Fitting an antibody to a charged and greasy face of a Hymenobacter protein

How does an antibody cover oily side chains when charged ones sit right beside them? That is the problem posed by this site on a DUF4168 domain-containing protein from Hymenobacter, where helices and neighbouring loops mix aromatic and aliphatic residues with arginines and glutamates.

The target sequence: MTLKPLLLVAGLLAATAPSFAQTTPAAVAAATQTREMAERLKLNEAQYIRLLRVNRTRLDRQQEIELANKTNPARRSTLLAELQGQYEQECSRILSPSQLSQLQQDGSLPTGVANGNG

The starting antibody Fv: VH: QVHLVQSGAEVKEPGSSVTVSCKASGGSFSKNAISWVRQAPGQGLEWMGGINPKEDLVTSAQRFQGRVTFTADESTTTVYMDLSSLRSDDTAVYYCARDFSDGKRPYRGLFFGALGSWGQGTLVTVSS VL: EIVMTQSPATLSLSSGERATLSCRASRSVKKYLAWYQQKPGQAPRLLIYDASKLATGFSARFAGSGSGTEFTLTISSLQSEDSAIYYCQQSKFIASITFGQGTKVEIK

Computed backbone of the complex, before any changes:
């Protein structure tokens, strides 16, 4: 779905190109984290694109959970643990076993969730 | 090699808008991000922002937010930069530049990094 | 915002001398540092990426080094065609990519 500004149109619609939404702080953080993963794990293009989407979703959802549960630490902790499990599952579907093993050595990323080879 | 070919020079009134186009020459639309960089006469380089249409990744430098818009048309392999509310200190050469990948890490061109291929530049003059 | 500071502002040397250009980042940019060469009336050309990797089309007389906050571009034997302005650029922080102000290299 691409709208193109038409330079030849001198009418009322010439300046109304579709605008892309400014990338949010969470999306910038996701891009930064995914770039660091790509460098360390030597991701191919498909892995990079898929993980970028996973990280965008994860960071957006994490912020939602934290805001909605500011005064309920038990529920916040439960929801964040579920989110972490979902993230680990997605990573295991995208990364090779050797990449996943290397990722787990940092302790800041998914640990040991297997979802077949793939 | 991919060449980036930009639209021609423009002379604009203060308060108006300008659109600069950047077409990938050579027939294939790059998956690499495209950045926009401007250079006022006698001044250094200033990154404005960029777009990667394959990833819906659009960002702009904070000083241009609200005034700059980036769009892309994959069918014509062209990206566009629209700058509105022009003022005299917007007089500059505007470059598009394609993110660099050295072939060993093809993912590098999918995020904003080093700028490998540059367009020829488009002079935009805003009358004082 | 990450400020990139280059020194000197102008470097005036004889042909054959060794040129050393410095670039300092206000915060660590790790190895996400590039150098560009710009001649009058031309677009910049990518010279160095990842702090130390030489771009295609440049002589091995150009070498980049450094990481973190301190970076150096060295031209081992200055040639007349090396007269240009050189810019460093950080890309560690993708929402706020920034360039240094440039170092002009002149041949006496």
């Amino acid at each position: 779905m691409t709208l193109k500004p038409l330079l030849l149109v001198a009418g009322l619609l010439a300046a109304t190109a579709p605008s892309f939404a400014q990338t949010t702080p969470a999306a910038v953080a996701a891009a930064t984290q995914t770039r660091e993963m790509a460098e360390r794990l030597k991701l191919n293009e498909a892995q990079y694109i898929r993980l970028l989407r996973v990280n965008r979703t994860r960071l957006d959802r994490q912020q939602e959970i934290e805001l909605a549960n500011k005064t309920n630490p038990a529920r916040r902790s439960t929801l964040l643990a579920e989110l972490q499990g979902q993230y680990e599952q997605e990573c295991s579907r995208i990364l090779s076993p050797s990449q996943l093993s290397q990722l787990q050595q940092d302790g800041s990323l998914p640990t040991g969730v297997a979802n077949g080879n793939g | 090699q991919v060449h980036l070919v930009q639209s021609g020079a423009e002379v604009k009134e203060p308060g108006s808008s300008v659109t600069v186009s950047c077409k990938a020459s050579g027939g294939s639309f790059s998956k690499n991000a495209i950045s926009w960089v401007r250079q006022a006469p006698g001044q250094g380089l200033e990154w404005m922002g960029g777009i990667n249409p394959k990833e819906d990744l659009v960002t702009s430098a904070q000083r241009f937010q609200g005034r700059v818009t980036f769009t892309a048309d994959e069918s014509t392999t062209t990206v566009y930069m629209d700058l509105s509310s022009l003022r005299s200190d917007d007089t500059a050469v505007y470059y598009c530049a394609r993110d660099f990948s050295d072939g060993k890490r093809p993912y590098r061109g999918l995020f904003f990094g080093a700028l490998g291929s540059w367009g020829q530049g488009t002079l935009v003059t805003v009358s004082s | 915002e990450i400020v990139m500071t280059q020194s000197p502002a102008t470097l005036s040397l004889s042909s054959g001398e060794r040129a050393t250009l410095s670039c300092r980042a206000s915060r660590s940019v790790k190895k996400y540092l590039a150098w560009y060469q710009q001649k009058p009336g031309q677009a910049p050309r990518l010279l160095i990426y990842d702090a130390s990797k030489l771009a295609t089309g440049f002589s091995a007389r150009f070498a980049g080094s450094g990481s973190g906050t301190e970076f150096t571009l060295t031209i081992s034997s200055l040639q007349s065609e090396d007269s240009a302005i050189y810019y460093c650029q950080q890309s560690k922080f993708i929402a706020s990519i920034t360039f240094g102000q440039g170092t002009k290299v002149e041949i006496k």

Every structure here is computed, and each gain, loss or tie is an estimate rather than a measurement. Numbering runs sequentially along each chain. Antibody residues carry VH or VL, and unlabelled residues are the target's. Each candidate is compared with the parent sequence, the best design up to that point.

The first candidate pairs VH p.Tyr107Val with VH p.Arg108Asn in CDR-H3. The tyrosine lies against Ala38, Glu39, Leu43 and Tyr48, and the arginine forms a salt bridge with Glu39. Predicted binding is about the same. Valine reaches only Ala38 and Tyr48, and asparagine has no stable partner, but a new hydrogen bond from VL Tyr32 to Glu39 may compensate.

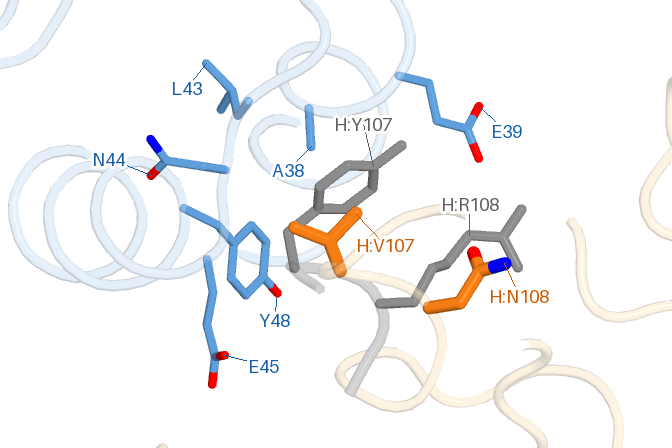
VH p.Tyr107Val and p.Arg108Asn near Ala38, Glu39 and Tyr48, with old side chains gray, new ones orange and target residues blue. Throughout, dashed lines are the polar contacts of just the one model drawn; the discussion ignores those that don't recur across predictions.

VH p.Lys31Arg and VH p.Pro106Glu alter residues that both rest on Glu45, the lysine also pairing with its charge. The combination is predicted to be harmless. Arginine preserves the salt bridge, while the new glutamate only grazes Glu45, perhaps too lightly for repulsion to matter.

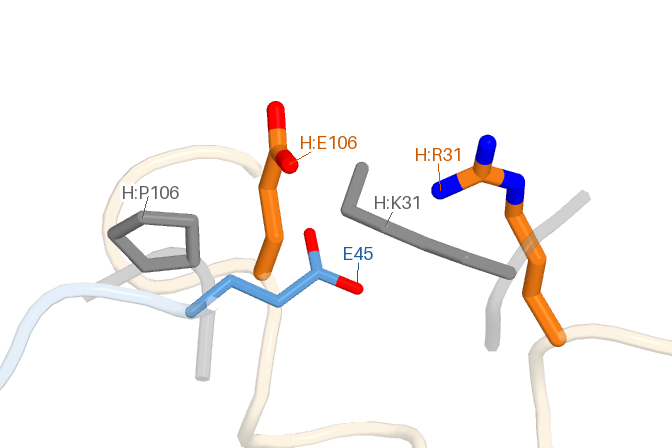
VH p.Lys31Arg and p.Pro106Glu beside Glu45.

In CDR-H2, VH p.Glu55Ala and VH p.Val58Ala trim side chains that touch Leu52 and Phe20, respectively. This candidate outperforms in silico and becomes the parent sequence. Both alanines retain their backbone hydrogen bonds, to Arg56 and Thr23, and VH Asp56 gains a salt bridge with Arg56. Removing a carboxylate from beside oily Leu52 plausibly helps, though the mutations are not separated.

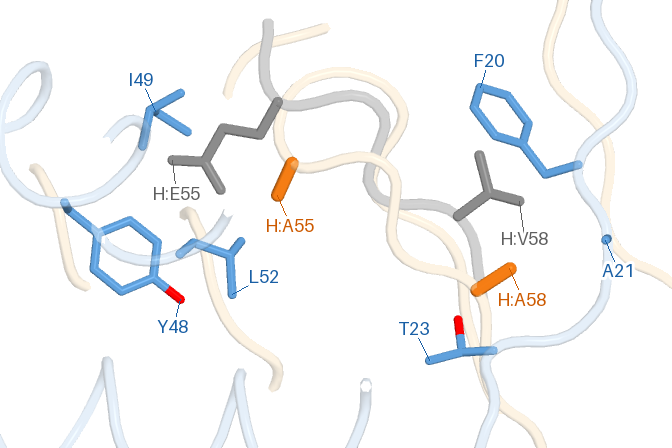
VH p.Glu55Ala and p.Val58Ala with Phe20, Thr23 and Leu52.

VH p.Asn52Ser changes a residue with no lasting target contact, and VH p.Phe111Leu replaces a ring lying against Arg35 and Tyr48. Predicted binding is stronger, so both are carried forward. Serine makes no steady contact either, leucine keeps both partners, and VH Lys54 now meets Ile49. The smaller leucine may sit more comfortably, although serine could contribute by shaping its loop.

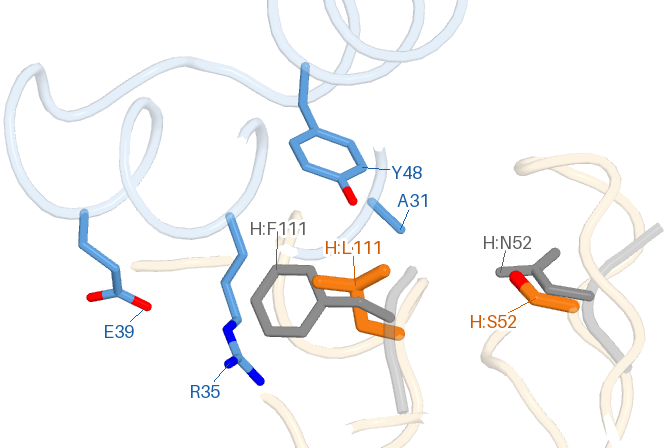
VH p.Phe111Leu and p.Asn52Ser, with Arg35 and Tyr48 drawn.

Next come VH p.Tyr107Asp and VL p.Lys92Leu. The tyrosine covers Ala38, Glu39 and Tyr48, while the lysine hydrogen-bonds to Arg35 through its backbone, bringing like charges close. The pair is expected to hurt. Leucine keeps that bond, but aspartate touches only Arg35 and Tyr48, and VH Arg108 loses its bridge to Glu39. An acid probably suits this partly oily, already acidic patch poorly.

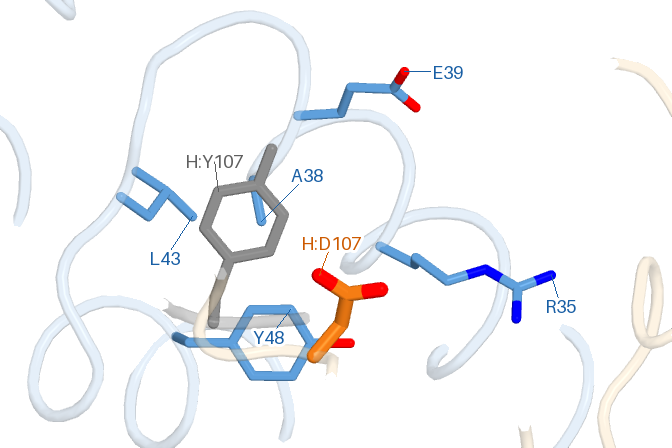
VH p.Tyr107Asp among Arg35, Ala38, Glu39 and Tyr48.

VH p.Ala58Ile and VH p.Tyr107Trp enlarge the alanine whose backbone holds Thr23 and the same tyrosine over Ala38, Glu39 and Tyr48. The candidate is predicted to bind better and takes over as the parent sequence. Isoleucine keeps the backbone bonds and reaches Phe20. Tryptophan spans Arg35, Ala38, Glu39 and Tyr48 and hydrogen-bonds to the Leu43 backbone. Either mutation could help by burying more nonpolar surface.

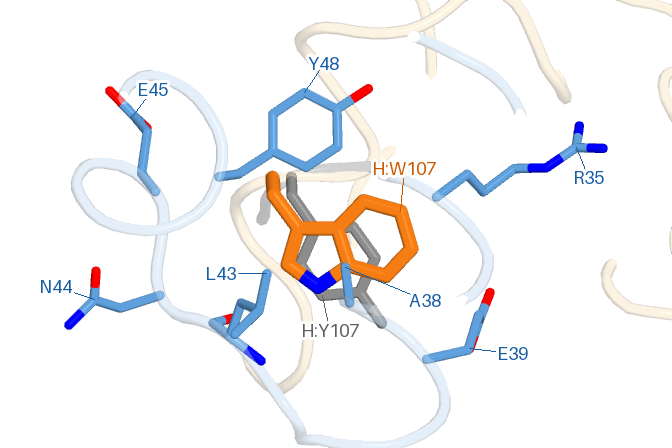
VH p.Tyr107Trp with Arg35, Ala38, Glu39, Leu43 and Tyr48.

VH p.Lys31Arg returns, now with VH p.Leu115Phe. Here the lysine only brushes Glu45, and the leucine has no steady partner. Predicted binding hardly moves. Arginine bridges to Glu45 and phenylalanine finds no regular contact, while VH Arg108 lets go of Glu39, so gains and losses may cancel.

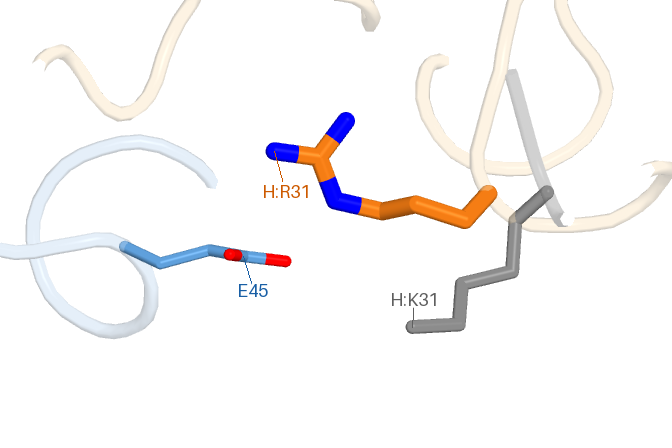
VH p.Lys31Arg near Glu45, with the old binder overlaid on the new pose.

VH p.Asp56Asn neutralizes the aspartate paired with Arg56, and VH p.Leu111Phe puts a ring back where leucine leans on Arg35. This candidate underperforms in silico by a wide margin. Asparagine keeps the backbone bond but forfeits the salt bridge, and phenylalanine lies against Ala31, Tyr48 and Leu52 instead of Arg35. Lost charge pairing and a displaced ring may both contribute.

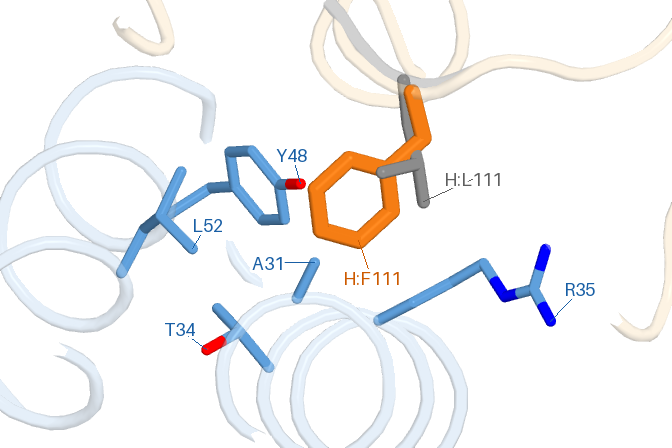
VH p.Leu111Phe near Ala31, Arg35, Tyr48 and Leu52, with the old binder overlaid on the new pose.

VH p.Lys54Leu replaces a lysine that bridges to Glu45 and touches Ile49, while VH p.Asp56Glu lengthens the acid facing Arg56. Together they are predicted to be harmless. Glutamate preserves both the salt bridge and the backbone bond, and leucine merely skims Ile49. The lysine's link to Glu45 appears dispensable.

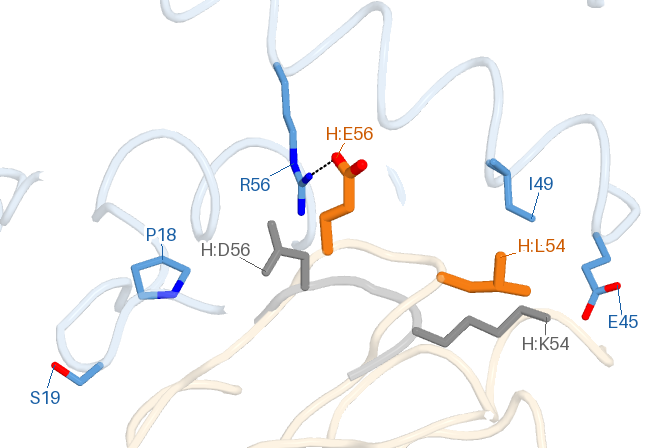
VH p.Lys54Leu and p.Asp56Glu with Glu45, Ile49 and Arg56.

Another candidate combines VH p.Pro106Arg, at a proline hardly in contact with Glu45, and VL p.Lys92Leu, at the lysine whose backbone binds Arg35. Predicted binding is weaker. Arginine gains no salt bridge and leucine keeps the backbone bond, so the contacts do not explain the drop. Both candidates carrying VL Leu92 fare worse, which casts suspicion on it without isolating it.

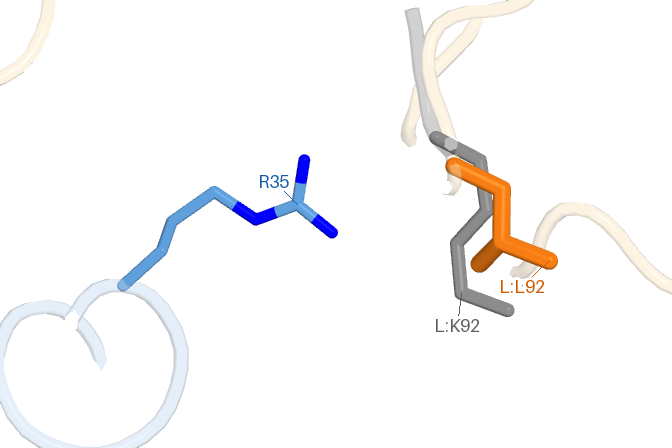
VL p.Lys92Leu beside Arg35.

VH p.Lys31Arg and VH p.Asp56Glu now appear together, changing the lysine at the fringe of Glu45 and the aspartate paired with Arg56. The candidate roughly ties with the parent sequence in silico. Both new residues form salt bridges with those partners, suggesting that preserving charge is tolerated and that extra pairing with Glu45 adds little.

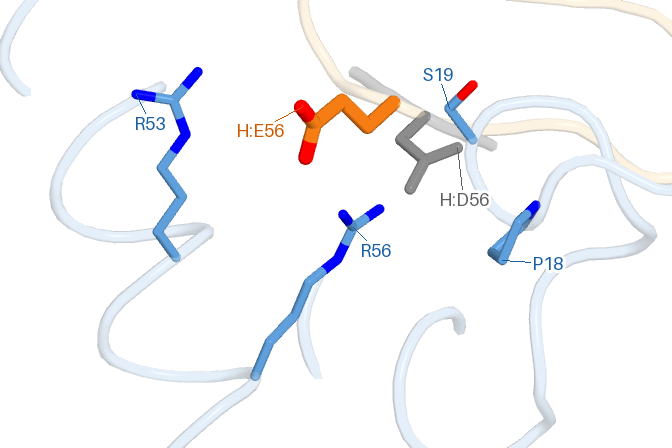
VH p.Asp56Glu near Arg53 and Arg56.

VH p.Asp99Thr alters a residue without a stable target contact, and VH p.Arg108Lys swaps the cation paired with Glu39. No real change in binding is predicted. Threonine also lacks a partner and lysine maintains the salt bridge, so either cation seems adequate.

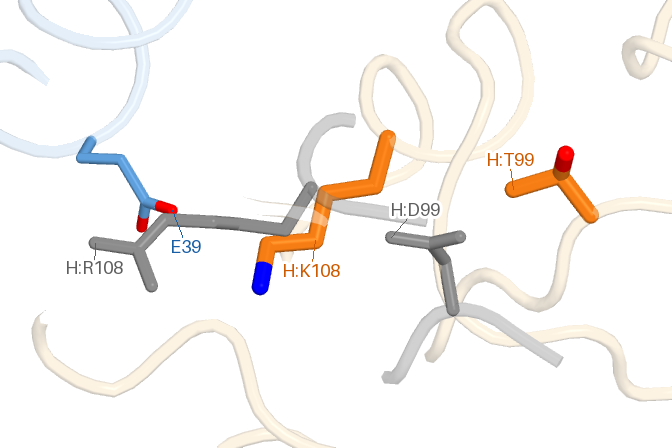
VH p.Arg108Lys and p.Asp99Thr, with Glu39 drawn.

VH p.Arg108Leu removes that cation from Glu39, while VL p.Tyr32Gly deletes a tyrosine that rests on Arg35 and hydrogen-bonds to both Arg35 and Glu36. The pair is predicted to be harmful. Neither replacement holds a contact, the pose shifts, and the bridges from VH Asp56 and VH Arg105 disappear. Since asparagine at VH 108 is tolerated in an earlier candidate, the missing tyrosine is the likelier cause.

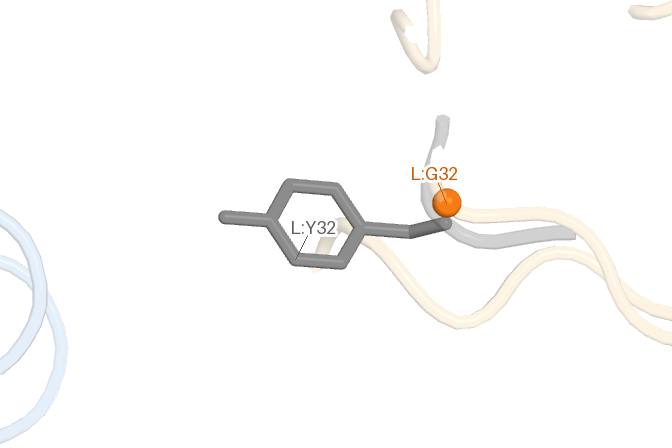
VL p.Tyr32Gly, with the old binder overlaid on the new pose and no target residue near enough to draw.

VH p.Leu110Asn and VH p.Leu111Phe change adjacent leucines, one against Glu45 and Ile49, the other against Arg35. This candidate is predicted to bind worse. Asparagine trades its packing for a hydrogen bond to Tyr48, and phenylalanine meets Ala31, Arg35 and Tyr48, while VH Trp107 slips off Arg35. Uncovering Ile49 may be costly, and the ring may again crowd its neighbours.

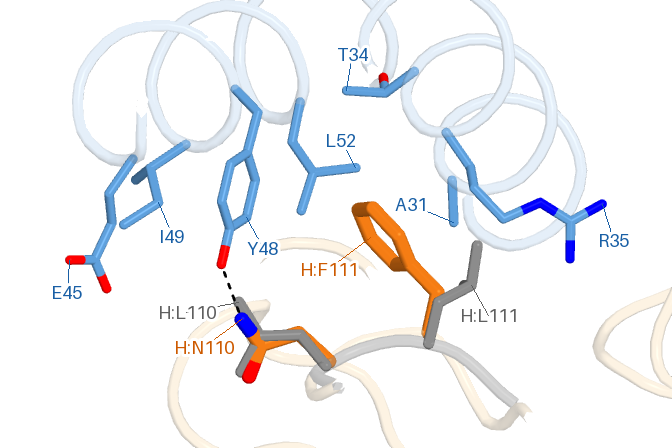
VH p.Leu110Asn and p.Leu111Phe with Arg35, Glu45, Tyr48 and Ile49.

VH p.Lys31Arg, at the lysine grazing Glu45, is joined by VH p.Ala55Glu, at an alanine that contacts Arg56 only through its backbone. The result underperforms in silico. Arginine bridges to Glu45, and glutamate presses against Tyr48 and Leu52, hydrogen-bonding to the former, while VH Asp56 loses its salt bridge. The arginine features in several neutral candidates, so a carboxylate beside Leu52 is the more probable burden.

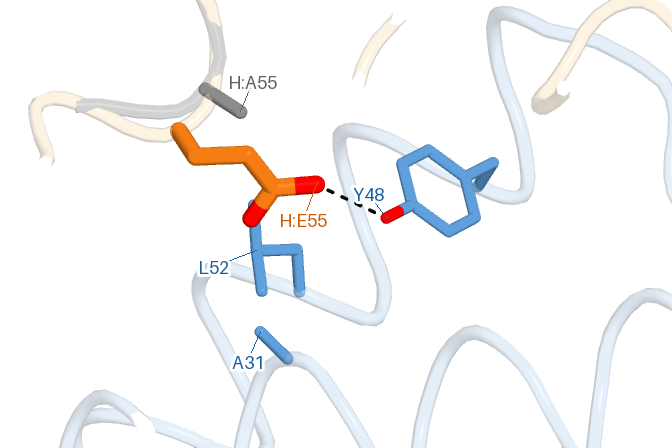
VH p.Ala55Glu near Ala31, Tyr48 and Leu52.

The best design overall carries VH p.Asn52Ser, p.Glu55Ala, p.Val58Ile, p.Tyr107Trp and p.Phe111Leu, with VL unchanged. It is predicted to bind far better than the starting antibody, with moderate confidence in the modelled interface.

Its sequence: VH: QVHLVQSGAEVKEPGSSVTVSCKASGGSFSKNAISWVRQAPGQGLEWMGGISPKADLITSAQRFQGRVTFTADESTTTVYMDLSSLRSDDTAVYYCARDFSDGKRPWRGLLFGALGSWGQGTLVTVSS VL: EIVMTQSPATLSLSSGERATLSCRASRSVKKYLAWYQQKPGQAPRLLIYDASKLATGFSARFAGSGSGTEFTLTISSLQSEDSAIYYCQQSKFIASITFGQGTKVEIK

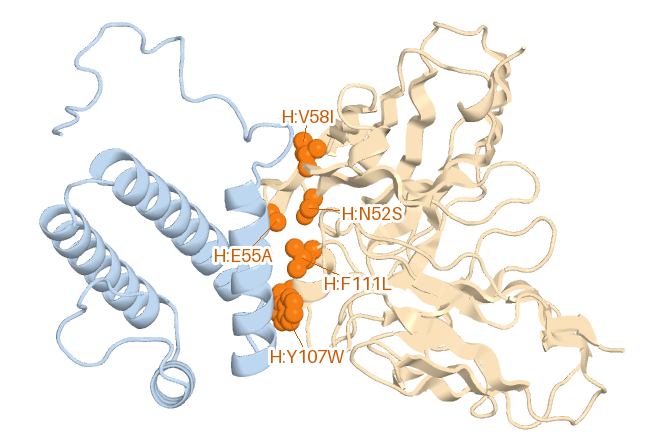
The final complex, with the target pale blue, the binder pale orange and side chains that differ from the start shown as orange spheres.

With the caveat that every mutation is tested alongside another, the predictions favor a broad aromatic at VH 107 over Arg35, Ala38, Glu39 and Tyr48, flanked by leucines at VH 110 and 111. In CDR-H2 they favor a small, uncharged residue at VH 55, either acid at VH 56 facing Arg56, and isoleucine at VH 58, covering Phe20 while its backbone holds Thr23. VL Tyr32 appears to anchor Arg35 and Glu36, and VL Lys92 seems worth keeping. Salt bridges to Glu45 look optional, and VH 108 has some latitude opposite Glu39.

The predictions argue against acids at VH 55 or 107, phenylalanine at VH 111, a polar residue at VH 110, neutralizing VH 56 and stripping the ring from VL 32.